# Shaping a minibinder against a streptococcal DUF1803 protein

The target was a DUF1803 domain-containing protein from Streptococcus. Its site centred on an exposed strand, flanked by loops and helices.

Target sequence: MIQIFNPSRLTRQPFFFKLINYLDRHDDVSLREIKREFANFANIDRSIEDYIKAGYVVRANKRYHQTVPLLGDVMDLSFDQEVFVRDDSPLYQELLNLRFETYLTNQTNQAVLVEKTDFLRNQLTLSNYFYKLKQQYPLTNQQQKLHALLGDVNPEYALKYMTTFLLKYGRKTELMQKRRDIFVDALAILGYITPNEAGRYELCLDFDKATLTFRAKESVDFSSSKL

Starting minibinder, 90 residues: DRRFERLAARFARNIRRDSDEPEIARVLRDLFEQIRRSRDPRRAFARFRRRVARSRKGDGMVTLQVLEADGRIILAQLRFDGRVIFFRIR

The predicted pose of the binder on its target:
Amino acid sequence: MIQIFNPSRLTRQPFFFKLINYLDRHDDVSLREIKREFANFANIDRSIEDYIKAGYVVRANKRYHQTVPLLGDVMDLSFDQEVFVRDDSPLYQELLNLRFETYLTNQTNQAVLVEKTDFLRNQLTLSNYFYKLKQQYPLTNQQQKLHALLGDVNPEYALKYMTTFLLKYGRKTELMQKRRDIFVDALAILGYITPNEAGRYELCLDFDKATLTFRAKESVDFSSSKL
Amino acid sequence: DRRFERLAARFARNIRRDSDEPEIARVLRDLFEQIRRSRDPRRAFARFRRRVARSRKGDGMVTLQVLEADGRIILAQLRFDGRVIFFRIR
């Protein structure tokens, strides 16, 4: 099957995915056949015209063909690029295993948070969480725990307060937080801090005091659903 | 060289969006030149972040994304204030 990553508003439609894969497996497909196979979808005619205009479907001699641009090489990727790839291609596994570093900073303090993130954005990281909210992509169960705390909090505001707390580790190895604080709780959910038996928080990030850089370890793999 | 021309065109579009902020435009041009000359965009990003923090008070988030293969950086992407600037190094 042709799989879609970082889908646009058009290509995230369930009908789009089903139609392009039907066209990929069948020859000489007419509009009547499409309407019969996909009778449960509304606005088929309009959707097909939108797909033709966007260059994902072509109509020739009253027959329909998919023309999605399949990924040729991982080296041709851009971050957050919409990607079409066959799930039996070696490129598919290369994409699933792709990891990149994401450096997060704010304009209030000098802290740098470094996260190792995945192409699918399923790792439980602060940057993946904000990306999915902005794109309105579905959250994983672990990402939803973070959403339950942060809600509609502005991402830059959240990063500012989280890094302000983390900077206290420049002077102490354990931090007390007696009042409930959503940003401290979020850091714990992310696995960047952890409570010890005394109820104090210990740092789980690698901290470089000279550069004020906090480096996260890669998340546990089983919490990231494989596709 | 065609990859450089595409990068330069994207950079120019981002600079035009920043025409009302001449200090930011200068910093972005300097960042672009440093990344062009540098094997490690992480150093250029650290200088950019420090300059932006000095010149502008706010809660804007600046991110750098780096893809590395075989010990070499092959792609970097900067996000600042709704702008995306991306650099293909190979």
């Amino acid at each position: 099957m042709i799989q879609i990553f970082n889908p646009s508003r058009l290509t995230r439609q369930p009908f789009f995915f089903k139609l392009i894969n039907y066209l990929d497996r069948h020859d000489d497909v007419s509009l009547r056949e499409i309407k019969r196979e996909f009778a449960n979808f509304a606005n088929i005619d309009r959707s097909i015209e939108d797909y033709i205009k966007a260059g994902y479907v072509v109509r020739a001699n009253k027959r329909y063909h998919q023309t999605v641009p399949l990924l040729g090489d991982v080296m041709d990727l851009s971050f957050d690029q919409e990607v079409f790839v066959r799930d039996d291609s070696p490129l598919y596994q290369e994409l699933l295993n792709l990891r990149f570093e994401t450096y997060l900073t704010n304009q209030t303090n000098q802290a740098v948070l470094v996260e190792k993130t995945d192409f699918l954005r399923n790792q439980l990281t602060l940057s993946n969480y904000f990306y999915k909210l902005k794109q309105q992509y579905p959250l994983t169960n672990q990402q939803q725990k973070l959403h339950a705390l942060l809600g509609d909090v502005n991402p830059e505001y959240a990063l500012k307060y989280m890094t302000t707390f983390l900077l206290k580790y420049g002077r102490k190895t354990e931090l007390m937080q007696k009042r409930r604080d959503i940003f401290v709780d979020a850091l714990a959910i992310l696995g960047y801090i952890t409570p010890n038996e005394a109820g104090r928080y210990e740092l789980c990030l690698d901290f470089d005091k000279a550069t004020l850089t906090f480096r996260a370890k890669e998340s546990v793999d089983f919490s990231s659903s494989k596709l | 060289d065609r990859r450089f021309e595409r990068l330069a065109a994207r950079f120019a579009r981002n600079i035009r969006r920043d025409s009302d902020e001449p200090e930011i435009a200068r910093v972005l041009r300097d960042l672009f030149e440093q990344i062009r000359r540098s094997r490690d965009p992480r150093r250029a990003f650290a200088r950019f972040r420090r300059r932006v923090a000095r010149s502008r008070k706010g809660d804007g988030m600046v991110t750098l994304q780096v893809l590395e293969a075989d010990g070499r950086i092959i792609l970097a992407q900067l996000r600042f204030d709704g702008r995306v600037i991306f650099f293909r190094i190979r």

In the starting model, Val62, Leu64 and Val66 of binder strand 1 paired backbone to backbone with target Thr105, Tyr103 and Glu101. Binder helix 3 lay over target Tyr103, while strands 2 and 3 met the target segment from Met75 to Asp80. Every structure and outcome here was computed, and none was measured in an experiment.

Each variant was compared with the baseline, the best design up to that point, and replacements were carried forward only where stated.

## 1. R49K and R56G

Together, R49K and R56G had a neutral predicted effect. In binder helix 3, Arg49 had rested on target Thr105 and hydrogen-bonded to Gln110; lysine instead packed against and hydrogen-bonded to target Tyr103, perhaps an even trade. Binder loop position 56 only grazed target Gln107, before and after.

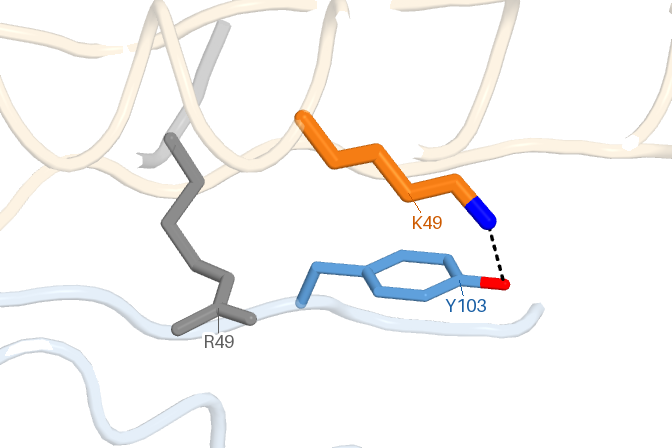
R49K near target Tyr103, with the old binder laid onto the new pose; the old side chain is gray, the new one orange and the target blue. Throughout, dashed lines are the polar contacts of just the one model drawn; the text counts only contacts that most of the models share.

## 2. R90Y

R90Y performed about like the baseline in silico. The binder's terminal arginine had no stable partner, whereas tyrosine lay against target Met75 and hydrogen-bonded to its backbone. These added contacts brought no evident advantage.

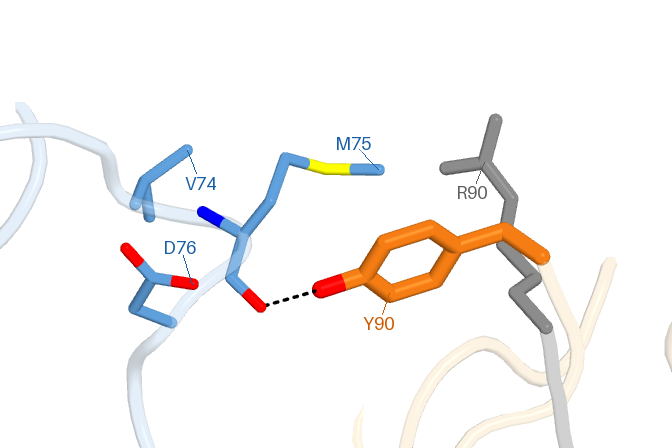
R90Y beside target Val74, Met75 and Asp76.

## 3. R56M and Q77K

With R56M and Q77K, the prediction was essentially unchanged. On binder strand 2, Lys77 kept glutamine's contact with target Phe79 and formed a salt bridge with target Asp80. It also approached the target's positive Arg121, which may have offset the attraction. Met56 in the binder loop made no lasting contact.

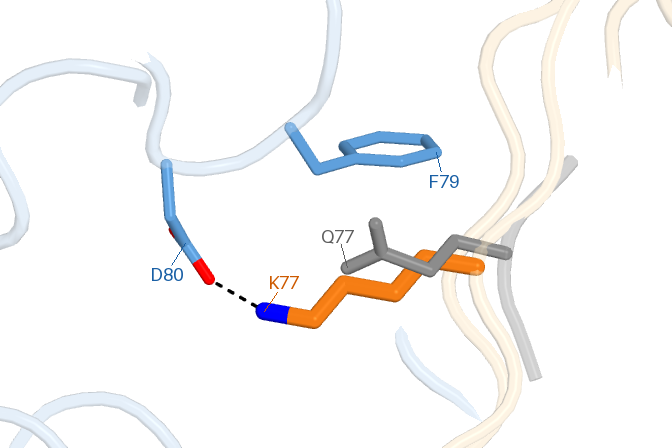
Q77K with target Phe79 and Asp80.

## 4. F80T

The predicted effect of F80T was neutral. Phe80 on binder strand 2 had merely brushed target Gln107, and threonine found no regular partner. The ring apparently contributed little to the interface.

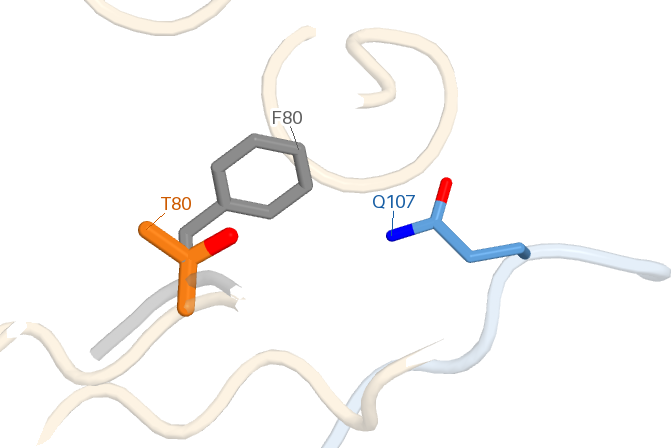
F80T and target Gln107.

## 5. Q65N

Q65N outperformed the baseline in silico by a wide margin. Gln65 on binder strand 1 had packed against target Phe79, Phe100 and Thr102. Asparagine, one methylene shorter, stayed against both rings and hydrogen-bonded to Thr102. The shorter reach probably positioned its amide better for that polar partner, although contacts also shifted along binder helix 3, and binder Arg56 engaged target Gln107. This variant became the baseline.

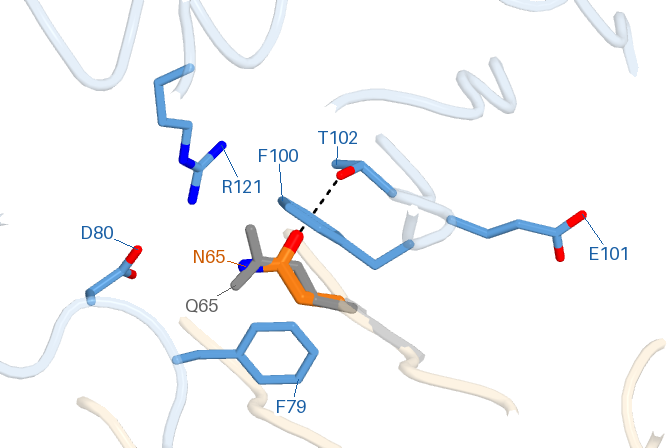
Q65N among target Phe79, Phe100 and Thr102.

## 6. F45L and F86E

F45L with F86E had a strongly positive predicted effect. Leu45 in binder helix 3 covered target Tyr103, as phenylalanine had. On binder strand 3, Glu86 preserved the packing against target Ser78 and Phe79 while adding hydrogen bonds to Ser78 and the Phe79 backbone. A carboxylate suits hydroxyl and backbone NH donors, making this a plausible source of the gain, but neither replacement was tested alone. Both were carried forward.

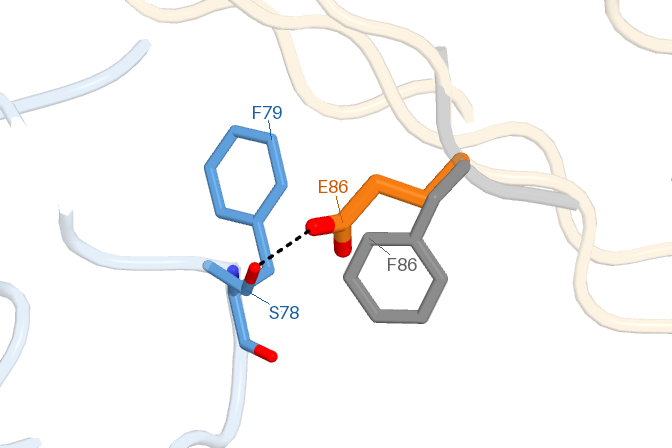
F86E against target Ser78 and Phe79.

## 7. R42W and R56L

The variant carrying R42W and R56L greatly underperformed in silico. Tryptophan removed a positive charge of binder helix 3 from beside target Arg215, yet scarcely reached target Glu101 and Tyr103. In the binder loop, Leu56 lost most of arginine's contact with target Gln107. Either replacement could have been costly.

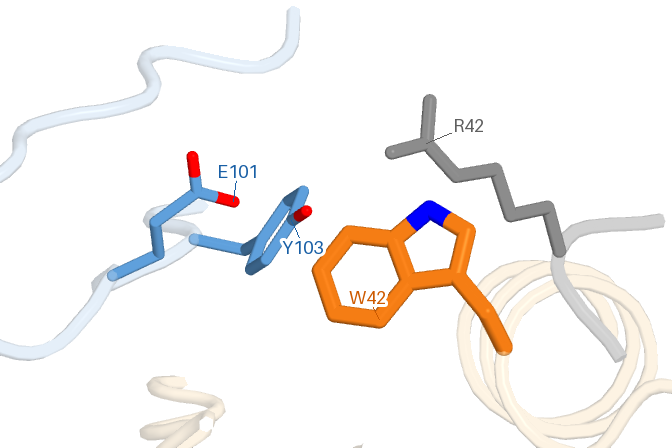
R42W near target Glu101 and Tyr103, with the old binder superimposed on the new pose.

## 8. R56D and M61N

For R56D with M61N, the predicted effect was strongly negative. Met61, just before binder strand 1, had nestled against target Phe130, Glu156 and Leu159. Asparagine hydrogen-bonded to the backbone of target Pro155 but gave up Phe130, suggesting a poorer match to this partly hydrophobic patch. Binder Asp56 also lost touch with target Gln107, so the cause remained ambiguous.

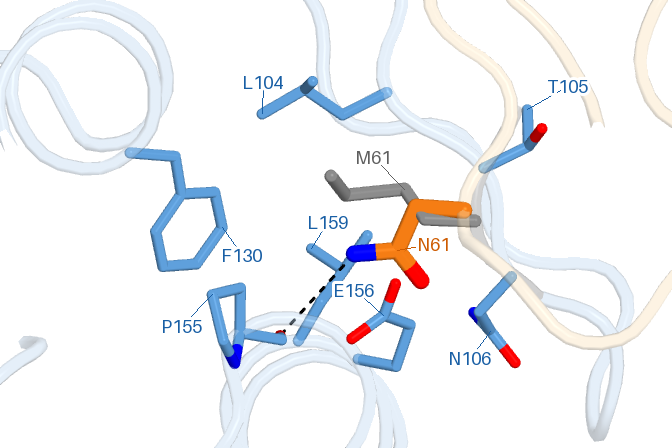
M61N near target Phe130, Pro155, Glu156 and Leu159.

## 9. R56F

R56F alone underperformed in silico. Phenylalanine only skimmed target Gln107, where the binder's arginine had packed, and binder Asp59 lost its contact there too. Arginine may have become useful once it engaged Gln107, which would explain why the starting design tolerated its removal.

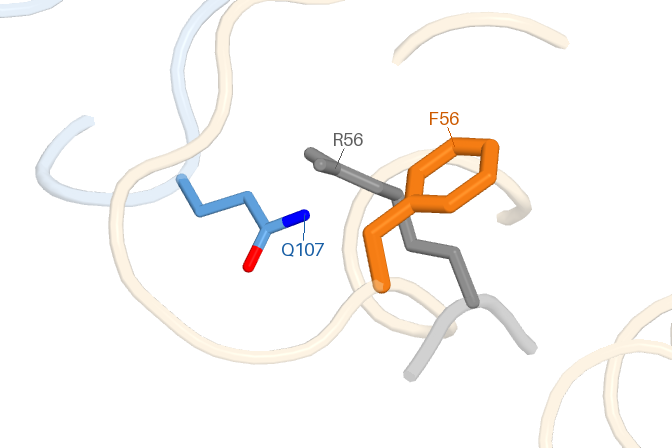
R56F beside target Gln107.

## 10. L45E and L75V

A large negative predicted effect followed L45E and L75V. Glu45 in binder helix 3 remained against target Tyr103 and added a hydrogen bond, but may have paid a price for shielding its charge from water. On binder strand 2, the smaller Val75 kept target Phe79 and lost Ser78, while binder Glu86 stopped packing against Phe79. The two replacements' contributions could not be separated.

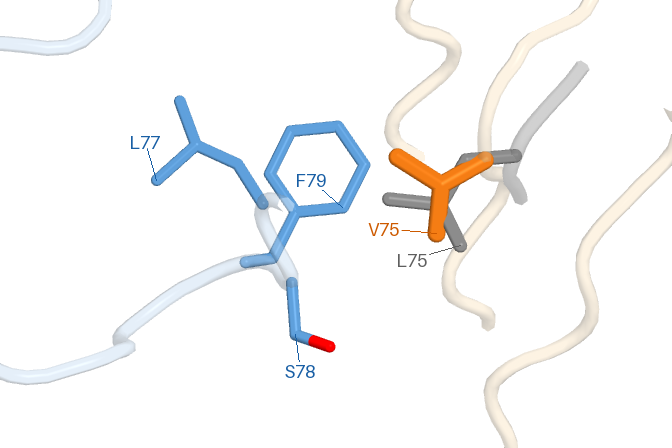
L75V with target Leu77, Ser78 and Phe79.

## 11. A46H and R88K

A46H and R88K left the design roughly level with the baseline in silico. His46 in binder helix 3 settled against target Thr211, which alanine had hardly reached. On binder strand 3, Lys88 lost arginine's hydrogen bonds to the backbone of target Met75, Asp76 and Leu77. Gain and loss may have cancelled, or both may have been minor.

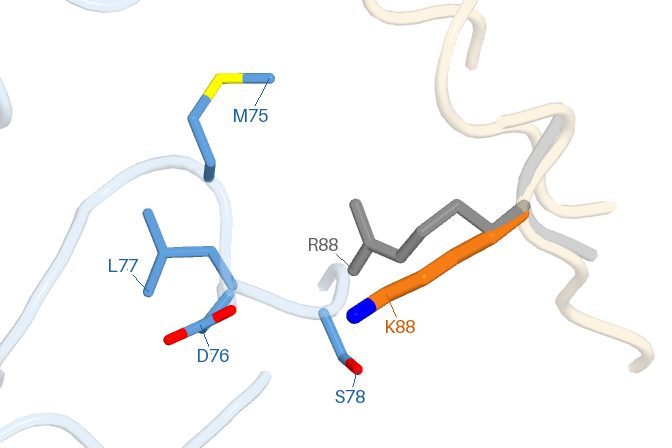
R88K alongside target Met75, Asp76 and Leu77.

## 12. R56H and M61S

The predicted effect of R56H with M61S was negative. Both binder loop side chains formed hydrogen bonds, His56 to target Gln107 and Ser61 to target Glu156. However, arginine's packing against Gln107 disappeared, as did methionine's against target Phe130, Glu156 and Leu159. As in variant 8, polar contacts seemed a poor substitute for packing.

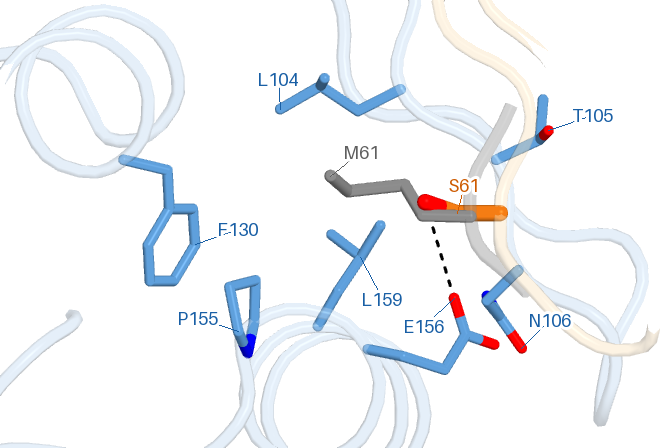
M61S near target Phe130, Glu156 and Leu159.

## 13. L67Q

With L67Q, the design underperformed in silico. Leu67 on binder strand 1 had fitted against target Phe79, Leu98 and Phe100, of which glutamine retained only Phe79. A polar amide was probably ill suited to this hydrophobic cluster.

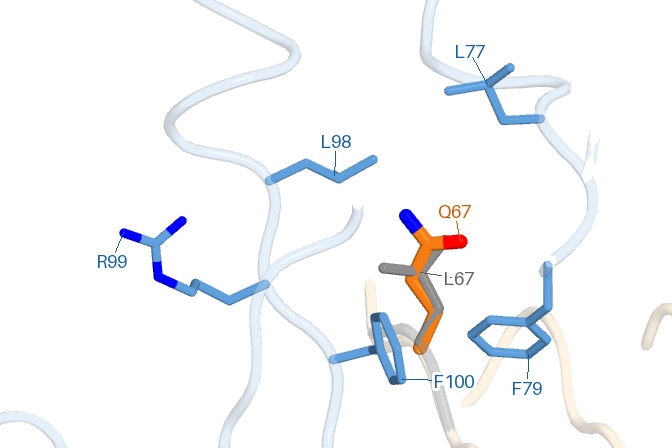
L67Q facing target Phe79, Leu98 and Phe100.

## 14. R49M

R49M had a positive predicted effect. Arg49 in binder helix 3 had contacted target Tyr103 and Val112; methionine lay along target Tyr103, Leu104 and Thr105. Binder Arg42 and Arg43 also gained salt bridges to target Glu101 and Asp208, respectively, although binder Arg56 and Asp59 no longer packed against target Gln107. An uncharged, flexible side chain may have seated the helix better, whereas the lysine of variant 1 had kept the charge. R49M joined the baseline.

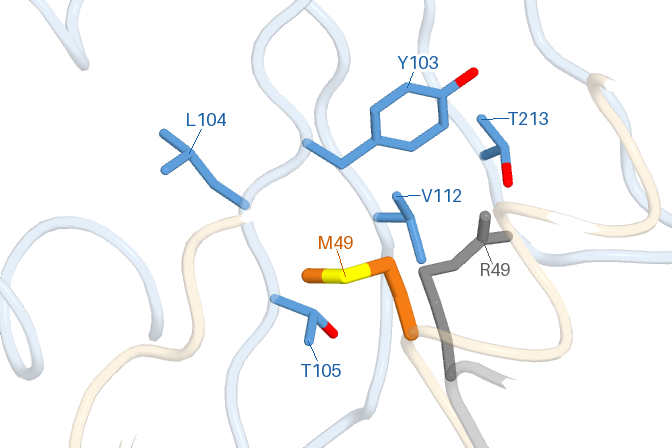
R49M along target Tyr103, Leu104 and Thr105.

## 15. D59N

D59N made no appreciable difference in silico. Aspartate and asparagine at this binder loop position both had only marginal contact with target Gln107, so the charge appeared dispensable.

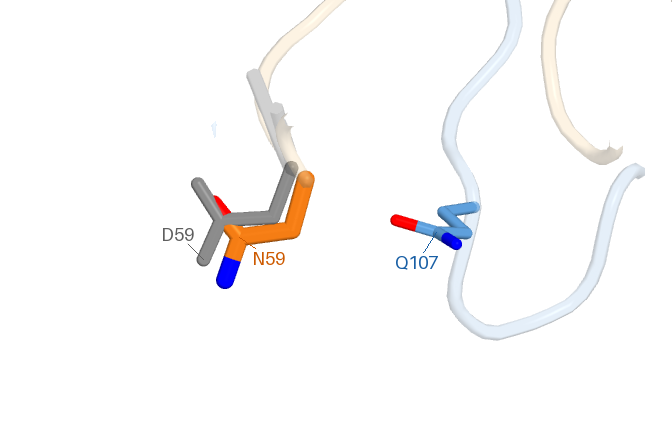
D59N near target Gln107.

## 16. I74M

For I74M, the predicted effect was neutral. Methionine on binder strand 2 lay against target Met75, which isoleucine had only brushed. As in variant 2, extra packing at this edge of the site seemed to matter little.

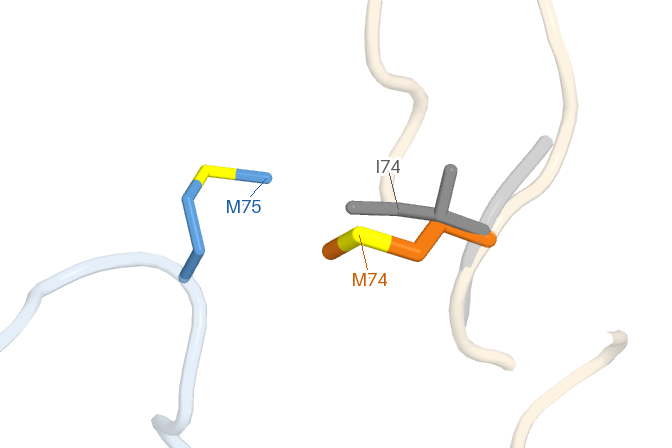
I74M beside target Met75.

## What the target wanted from a binder

The best design was variant 14, carrying F45L, R49M, Q65N and F86E. It far outperformed the starting design in silico, and its interface was predicted with confidence.

Final sequence: DRRFERLAARFARNIRRDSDEPEIARVLRDLFEQIRRSRDPRRALARFMRRVARSRKGDGMVTLNVLEADGRIILAQLRFDGRVIEFRIR

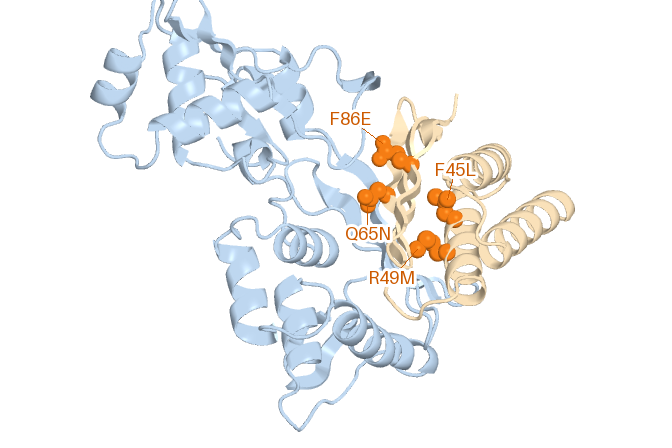
The final complex, with the target pale blue, the binder pale orange and side chains that differ from the start as orange spheres.

The predictions favored a binder whose residues 62, 64 and 66 paired with the target's exposed strand. Around that pairing, they preferred a short amide at binder position 65 for target Thr102, leucine at 67 for the target's Phe79, Leu98 and Phe100 cluster, and methionine at 49 over target Tyr103 to Thr105.

With less certainty, because these replacements came in pairs, they favored hydrophobic side chains at binder positions 45 and 61, leucine at 75, and glutamate at 86 for the target's Ser78 and Phe79 loop. Binder Arg56 appeared worth keeping while it packed against target Gln107.

The predictions argued against a polar side chain at binder position 67, and probably at 45 and 61, and gave no reward for extra packing against target Met75. New hydrogen bonds accompanied gains where the surrounding packing was preserved, but did not by themselves ensure a better design.